Fitting an antibody to a helical surface of CbpM

A surface that mixes greasy side chains with charges of both signs poses a double problem: a binder must cover the nonpolar parts without stranding the charges beside them. The largely helical site considered here, on the chaperone modulatory protein CbpM from Betaproteobacteria, was such a surface. Every structure and binding effect described below was predicted by computation, not measured.

The target sequence, possibly a single domain, was: MRTPNQRHSHEEWEHTTEEVDLKIVQLAVMCNIRLLEPGVINRVLDNDTSLCHSDHQGAFEQLRGMVFLHYEIQKRLAGELGAADAAEVVARVRQHLLVRVGTQLGTPR

The starting antibody Fv was: VH: QVQLQQSGPELVRPGASVKISCKASGYNFINGAINWVKQRPGQGLEWIGWIFPLRGATKYNEKFKGKATLTVDKSSSTAFMQLSSLTSEDSAVYFCATAVNLYSEYWGQGTTVTVSS VL: DIVMTQAAFSNPVTLGTSASISCRSSKSIEEDDIYTDLYWYLQRPGQSPQLLIYRISKRASGVPDRFSGSGSGTDFALRISRVEAEDVGVYYCGQDEYARLTFGTGTKLELK

Backbone model:
């Protein structure tokens, strides 16, 4: 069981993660990028500009930045909470994102 | 273009405190942690800690807890490190650094702190 | 604490030949582990450190392809083909387990 201070910190991290991940969903839609397809997140992080039409390269740059930020948050969350607790938070936020992607674009394939 | 500009050199007496600034430009300041690194003359790199501007969260190398205090001012996109109770062991160059993506990392020019007795 | 071990000096090399710099971690590092990463840095005389390699083997932006990283588990290497005068400096490996960054002690590249 987490202490009261740890529980408050975990809630702040979940909120921060959710804010970032909502922006990622919006940018991925704008770029027509299916982030949940295998390998796609790594291609975004590695700046594979072929994933996105040239007219949306500004949005792609923002998407790359936000995906990097999400990744950095996960590393720091794991360091604060321990790997098992961090994985639980990440899993909850990921499920929330899947629902929102499905709502905006239909069920992810 | 991303730039981290650090404050100028400091000459201080033992027992005093010093506050070093690191002004960021060319990227969204809240998107990446600012790491602080110590390097004594002729020595290697030693991680002090990081601050994550989005929430102000910090993590310290245990060696530097009580010695270093990391803060940020979001409105000026500036990170700060305060070093307290200075001794000759604190004489070093101090760097700030940030990663804005996986394949690019930016370092400030370094701030030399000299503690003279 | 994770300890990153490097020799203080490389074997001296002739310009245009290759060099290899080794790093050993006290804990296993996997390329796809989002909680732990392995880096290589170069610090040239009088300069700030420069990121060369991330995720064991991937080159950072603007880094020439004569630099390559390899390794697995606890043993890692940076290879420099066709060494140039600008490659002189101190090479650090680094890792960040859960964003706790630690550096190796550094390996100075020496020319014959």
């Amino acid at each position: 069981m987490r202490t009261p201070n740890q529980r408050h910190s975990h809630e702040e991290w979940e909120h921060t993660t959710e804010e970032v991940d909502l922006k990622i969903v919006q940018l991925a839609v704008m770029c027509n990028i299916r982030l949940l397809e295998p390998g796609v997140i790594n291609r975004v992080l590695d700046n594979d500009t072929s994933l996105c039409h040239s007219d949306h390269q500004g949005a792609f740059e923002q998407l790359r930045g936000m995906v990097f930020l999400h990744y950095e948050i996960q590393k720091r969350l794991a360091g604060e909470l321990g790997a098992a607790d961090a994985a639980e938070v990440v899993a909850r936020v990921r499920q929330h994102l899947l629902v929102r992607v499905g709502t905006q674009l239909g069920t992810p394939r | 273009q991303v730039q981290l500009q650090q404050s100028g050199p400091e000459l201080v007496r033992p027992g005093a405190s010093v506050k070093i600034s690191c002004k960021a430009s060319g990227y969204n300041f809240i998107n990446g942690a600012i790491n602080w690194v110590k390097q004594r003359p002729g020595q290697g790199l030693e991680w002090i800690g990081w601050i994550f501007p989005l929430r102000g969260a910090t993590k310290y190398n245990e060696k530097f807890k009580g010695k270093a205090t990391l803060t940020v001012d979001k409105s000026s996109s500036t990170a700060f490190m305060q070093l307290s109770s200075l001794t000759s062991e604190d004489s070093a160059v101090y760097f700030c650094a940030t990663a804005v993506n996986l394949y690019s990392e930016y370092w400030g020019q370094g701030t030399t702190v000299t503690v003279s007795s | 604490d994770i300890v990153m071990t490097q020799a203080a000096f490389s074997n001296p090399v002739t310009l245009g030949t290759s060099a290899s710099i080794s790093c050993r971690s006290s804990k296993s590092i996997e390329e796809d582990d989002i909680y732990t990463d392995l880096y290589w840095y170069l610090q040239r005389p009088g300069q700030s450190p420069q990121l060369l390699i991330y995720r064991i083997s991937k080159r950072a932006s603007g880094v020439p392809d004569r630099f390559s990283g390899s390794g697995s588990g606890t043993d890692f290497a940076l290879r420099i083909s066709r060494v140039e005068a600008e490659d002189v400096g101190v090479y650090y490996c680094g890792q960040d387990e859960y964003a706790r960054l630690t550096f190796g002690t550094g390996t100075k590249l020496e020319l014959k």

Antibody residues are marked HC or LC for the heavy or light chain and numbered sequentially along each; unmarked residues belong to the target. In the starting model, HC CDR2 lay against Trp13, Leu69, Ile73 and Arg76, HC CDR3 reached Leu45, Arg64 and Phe68, and the light chain met Lys75.

The first candidate carried the swap LC Arg100→Ser, at a CDR3 position with no steady target contact. The predicted effect was positive, and the swap was kept. Serine made no steady contact either, but LC Lys58 gained a salt bridge to Asp46. Any benefit was probably indirect, perhaps from removing a bulky, charged side chain.

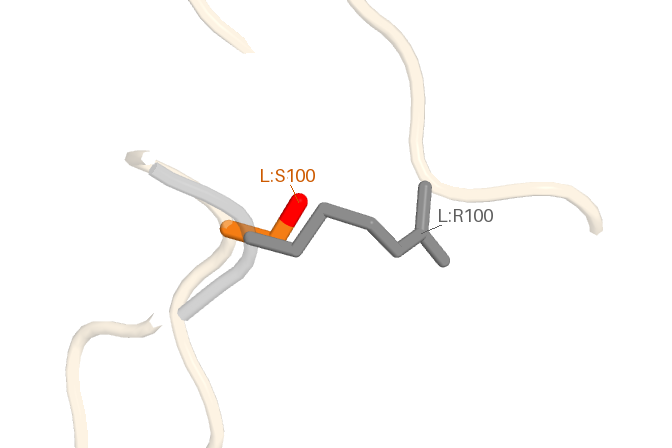
LC Arg100→Ser, with no target residue near enough to draw; close-ups show old side chains in gray, new ones in orange and target residues in blue. The close-ups each come from a single predicted structure, whose polar contacts are dashed; the discussion ignores those that don't recur across predictions.

HC Phe52→Tyr altered a CDR2 ring that rested on Trp13, Leu69, Ile73 and Arg76. This was predicted to be very harmful relative to the best design so far, and the complex could no longer be modelled with confidence. The added hydroxyl may have found neither room nor a partner in those mostly nonpolar surroundings.

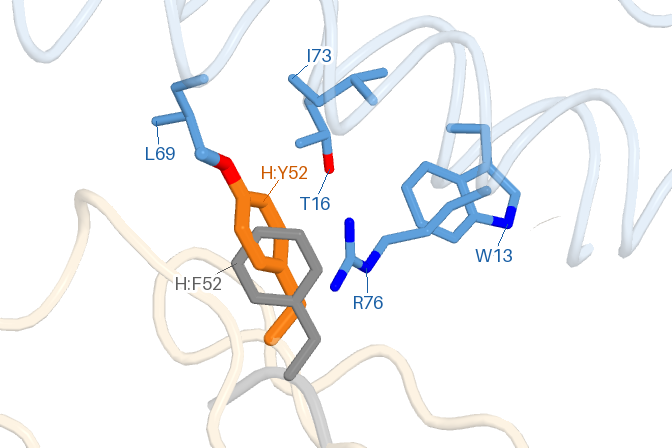
HC Phe52→Tyr with Trp13, Thr16, Leu69, Ile73 and Arg76.

The next candidate combined HC Ala99→Trp, HC Val100→Met and LC Asp96→Val. Both heavy-chain residues had grazed Phe68, while the aspartate had formed a salt bridge with Lys75. The combination was computed to be strongly unfavorable and gave no reliable binding arrangement. Crowding near Phe68 and loss of the charge pair were both plausible causes.

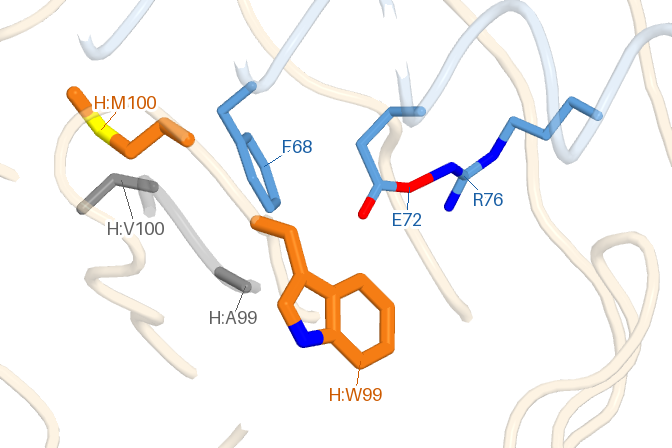
HC Ala99→Trp and HC Val100→Met with Phe68, Glu72 and Arg76.

HC Asn31→Gly, HC Ala99→Gly and LC Ile34→Gln were then made together, replacing residues that lay against Leu69, brushed Phe68 and rested on Tyr71, respectively. The predicted effect was sharply negative, with no dependable placement of the antibody. The glycines may have loosened their loops, and glutamine may have suited the tyrosine ring poorly, but no single swap could be blamed.

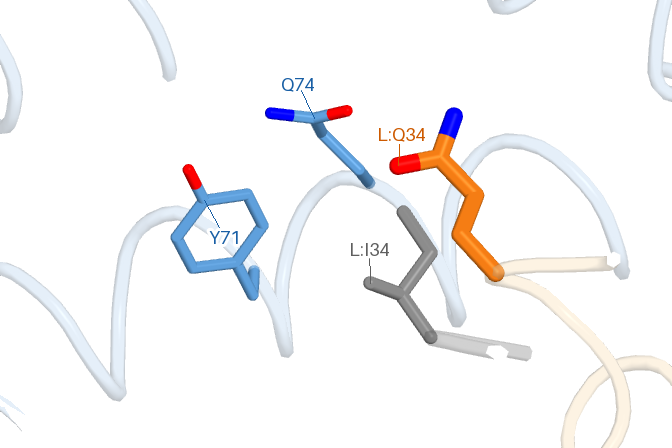
LC Ile34→Gln with Tyr71 and Gln74.

HC Lys59→Ser shortened a CDR2 residue that had only skimmed Gly79. The swap was predicted to be helpful and was carried forward. Serine settled against Arg76 and Glu80, hydrogen-bonding to the latter. The antibody shifted, so that HC Trp50 reached Trp13 and gained a hydrogen bond to Glu72, while HC Phe52 left Trp13 and Arg76 and HC Asn31 drew back from Leu69. A small hydroxyl group probably fitted beside Arg76 better than a long, like-charged lysine.

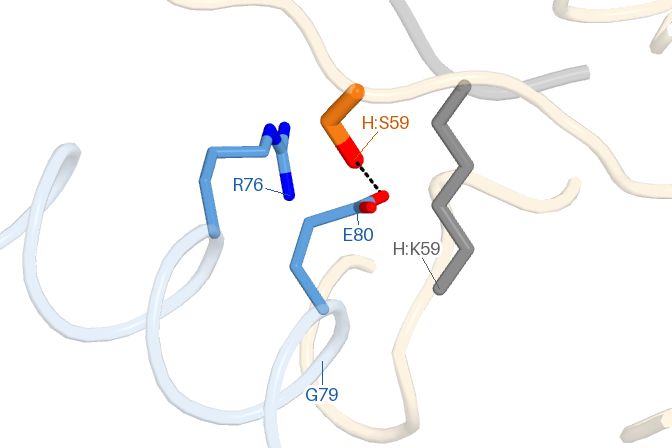
HC Lys59→Ser with Arg76, Gly79 and Glu80.

HC Asn35→Thr changed a CDR1 residue in light contact with Glu72 and Arg76. It was computed to be highly unfavorable. Threonine made no steady contact, and HC Trp50 lost Glu72 and Ile73, although LC Asp96 gained a salt bridge to Lys75. The asparagine may have supported the neighboring tryptophan in a way that a shorter, branched residue could not.

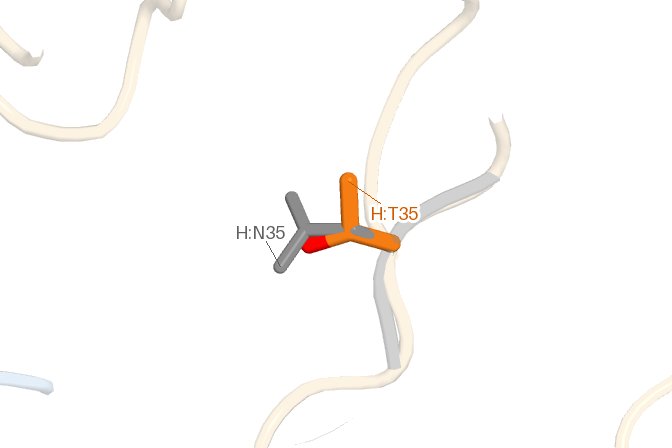
HC Asn35→Thr, with the earlier binder laid onto the new pose and no target residue near enough to draw.

Another candidate joined HC Ser59→Leu, LC Tyr35→Leu and LC Asp96→Thr. The serine had been hydrogen-bonded to Glu80, the tyrosine had lain on Tyr71 and Lys75, and the aspartate had paired with Arg76. The predicted effect was strongly negative, and the docking became uncertain. Removing polar partners from this charged stretch was a likely cause, though the swaps could not be judged separately.

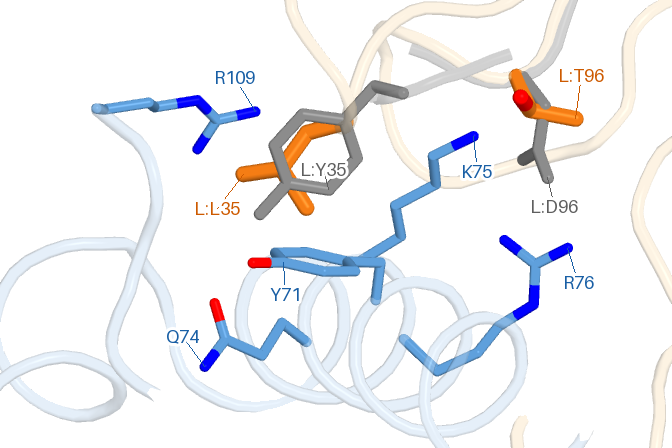
LC Tyr35→Leu and LC Asp96→Thr, laid onto the earlier design's pose, with Tyr71, Gln74, Lys75, Arg76 and Arg109.

HC Leu102→Pro replaced a CDR3 residue that touched Leu45 and Phe68. This swap was computed to be favorable and joined the best design so far. Proline held on to Phe68 but not Leu45, and LC Ile34 gained contact with Asn42. The contacts did not explain the improvement, although proline may have steadied the loop.

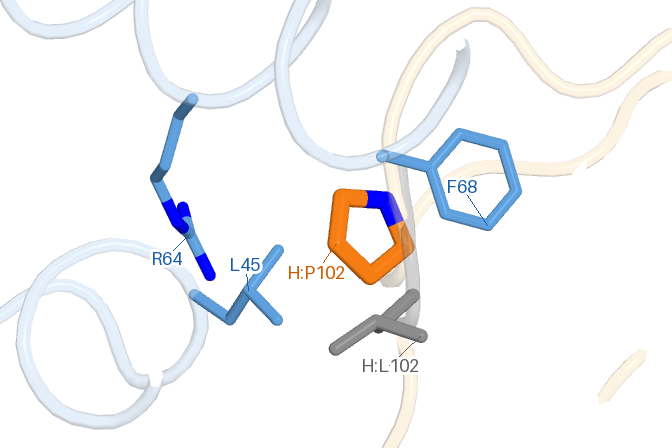
HC Leu102→Pro with Leu45, Arg64 and Phe68.

Next door, HC Asn101→Phe enlarged a residue that had brushed Glu61, Gly65 and Phe68. It was predicted to be very harmful. The ring lay on Gly65, and the antibody shifted, picking up contacts with Trp13, Thr16 and Ala78 but pulling HC Trp50 off Glu72 and Ile73. The bulky group seemed to be accommodated at the expense of contacts elsewhere.

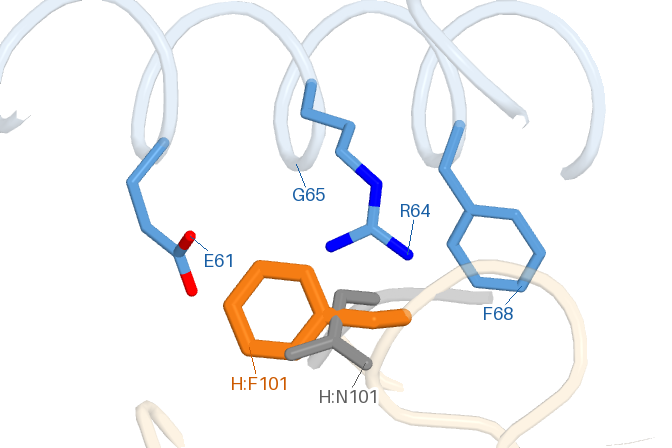
HC Asn101→Phe with Glu61, Arg64, Gly65 and Phe68.

HC Trp50→Tyr, HC Thr58→Lys and HC Ala99→Glu came as a set. The tryptophan had touched Trp13, Ile73 and Arg76 and hydrogen-bonded to Glu72, the threonine had grazed Trp13 and Glu80, and the alanine had rested on Phe68. The set was computed to be strongly unfavorable, yielding no trustworthy model of the complex. A carboxylate against Phe68 was one possible liability, but it was not tested alone.

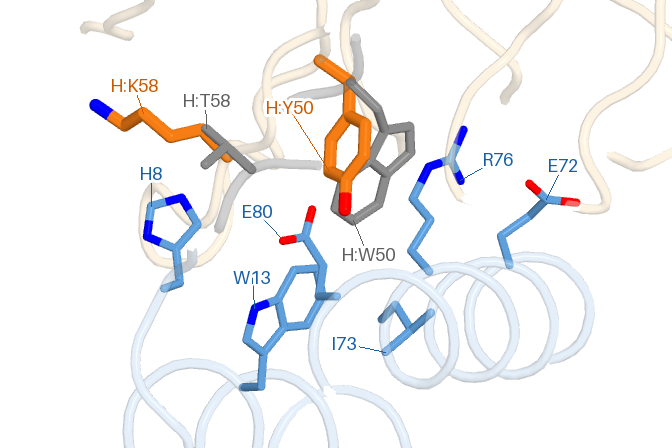
HC Trp50→Tyr and HC Thr58→Lys with His8, Trp13, Glu72, Ile73, Arg76 and Glu80.

HC Ser59→Lys restored the original residue in place of the serine that contacted Arg76 and Glu80. The predicted effect was large and negative. Lysine found no steady partner, the antibody shifted, and HC Trp50 again lost Glu72 and Ile73. This reversal supported the inference that a short polar side chain allowed closer seating here.

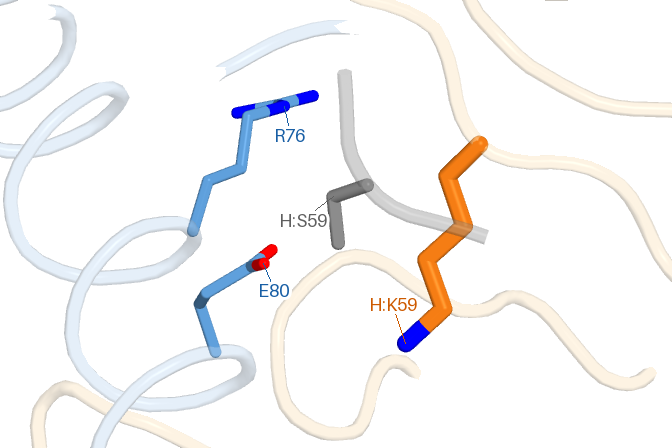
HC Ser59→Lys with Arg76 and Glu80.

HC Trp50→Gln exchanged the ring that spanned Trp13, Glu72, Ile73 and Arg76 for an amide. The swap was predicted to be harmless but offered no clear gain, so it was not adopted. Glutamine hydrogen-bonded to both Glu72 and Arg76, as an amide's donor and acceptor groups allow. HC Phe52 moved from Thr16 and Val20 onto Trp13, Glu72 and Arg76, and the HC Tyr60 backbone lost its hydrogen bond to Glu80. Gains and losses apparently balanced.

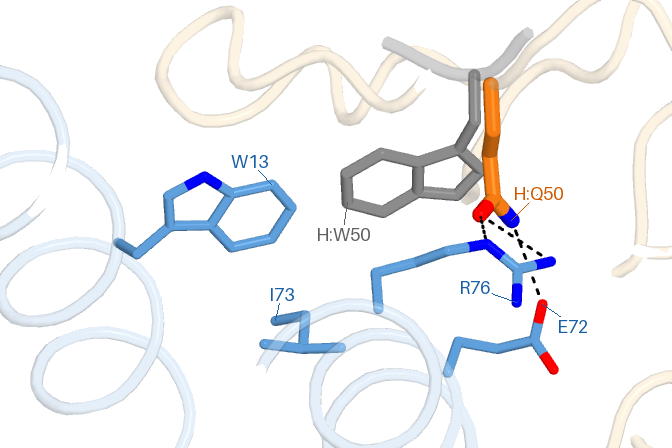
HC Trp50→Gln with Trp13, Glu72, Ile73 and Arg76.

HC Pro102→Tyr put an aromatic ring where proline had touched Phe68. The predicted effect was neutral, and proline stayed. Tyrosine reached Leu45 as well as Phe68, and HC Tyr103 gained Asn47, while LC Ile34 lost Asn42. The position evidently had room for quite different shapes.

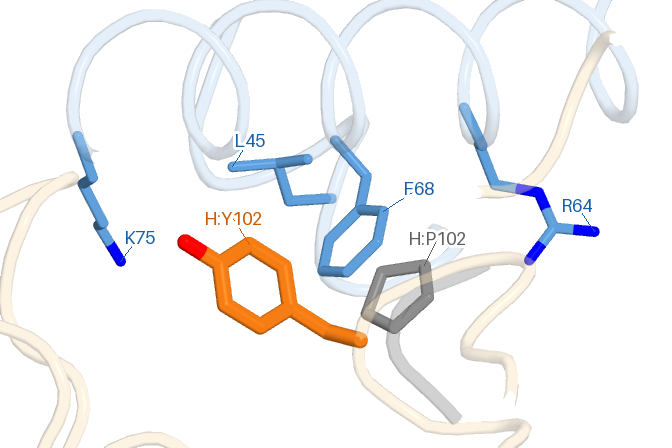
HC Pro102→Tyr with Leu45, Arg64, Phe68 and Lys75.

A further candidate combined HC Asn31→Tyr, HC Trp50→Gln and LC Tyr98→Arg. The asparagine had only grazed Met66 and Leu69, the tryptophan still lay among Trp13, Glu72, Ile73 and Arg76, and the light-chain tyrosine had no steady contact. The combination was computed to be favorable, and all three swaps were kept. The new tyrosine rested on Met66 and Leu69, glutamine again bridged Glu72 and Arg76, and arginine brushed Gln74, Lys75 and Gly79. Because the glutamine alone had been neutral, the gain probably required one or both of the other swaps. Covering the nonpolar patch with a ring was a plausible but unproven explanation.

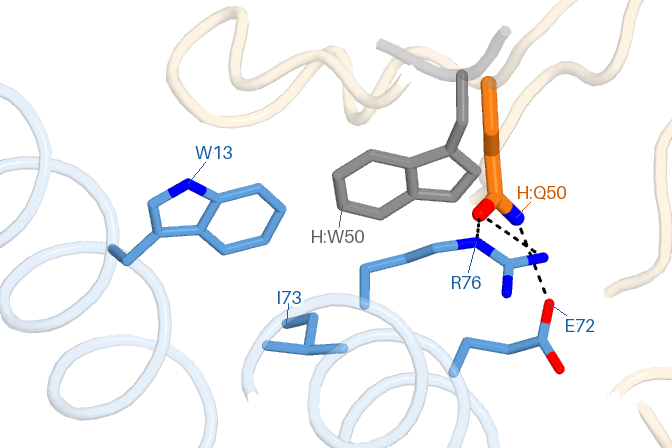
HC Trp50→Gln with Trp13, Glu72, Ile73 and Arg76.

HC Asn101→Phe was tried on this new background, where asparagine lightly touched Arg64 and Phe68. It was predicted to be harmful. The ring met Glu61 and HC Pro102 gained Arg64, but HC Tyr103 lost its contact with Asn47 and its hydrogen bond to Arg64. As before, extra bulk here seemed to displace useful contacts.

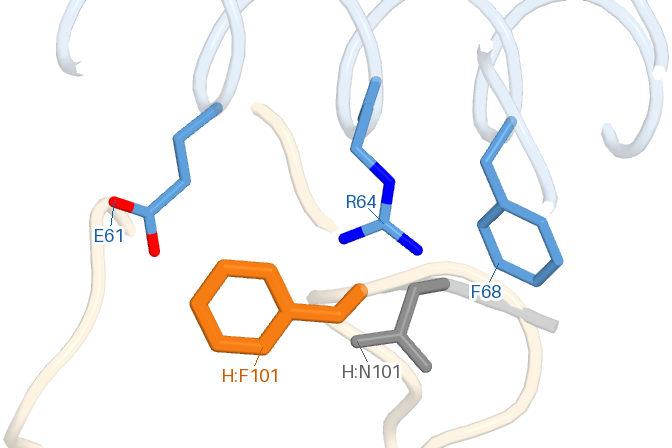
HC Asn101→Phe with Glu61, Arg64 and Phe68.

The best design overall carried HC Asn31→Tyr, Trp50→Gln, Lys59→Ser and Leu102→Pro, with LC Tyr98→Arg and Arg100→Ser. Its interface was modelled with confidence, and the predicted effect of the swaps together was strongly positive relative to the start.

Its sequence was: VH: QVQLQQSGPELVRPGASVKISCKASGYNFIYGAINWVKQRPGQGLEWIGQIFPLRGATSYNEKFKGKATLTVDKSSSTAFMQLSSLTSEDSAVYFCATAVNPYSEYWGQGTTVTVSS VL: DIVMTQAAFSNPVTLGTSASISCRSSKSIEEDDIYTDLYWYLQRPGQSPQLLIYRISKRASGVPDRFSGSGSGTDFALRISRVEAEDVGVYYCGQDERASLTFGTGTKLELK

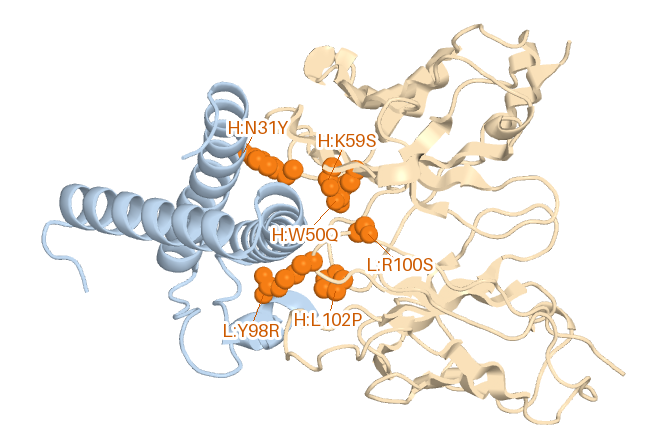
The final complex, with the target in pale blue, the antibody in pale orange and the side chains that differ from the start as orange spheres.

The predictions favored nonpolar cover for the target's greasy patches: phenylalanine at HC 52 against Trp13, Leu69 and Ile73, alanine at HC 99 and proline or tyrosine at HC 102 against Phe68, and, less certainly, tyrosine at HC 31 over Met66 and Leu69. For the charged residues they favored well-placed polar partners: serine at HC 59 for Glu80, and a hydrogen-bond donor, glutamine or tryptophan, at HC 50 for Glu72. The final model also paired LC Asp37 with Lys75, LC Asp96 with Lys75 and Arg76 despite the nearby like charge of Glu72, HC Arg55 with Glu19, LC Lys58 with Asp46, and HC Tyr103 with Arg64.

The clearest predicted liabilities were tyrosine at HC 52, lysine at HC 59, threonine at HC 35 and phenylalanine at HC 101. Replacing HC Ala99 or LC Asp96 also looked risky, although those swaps were only tested alongside others.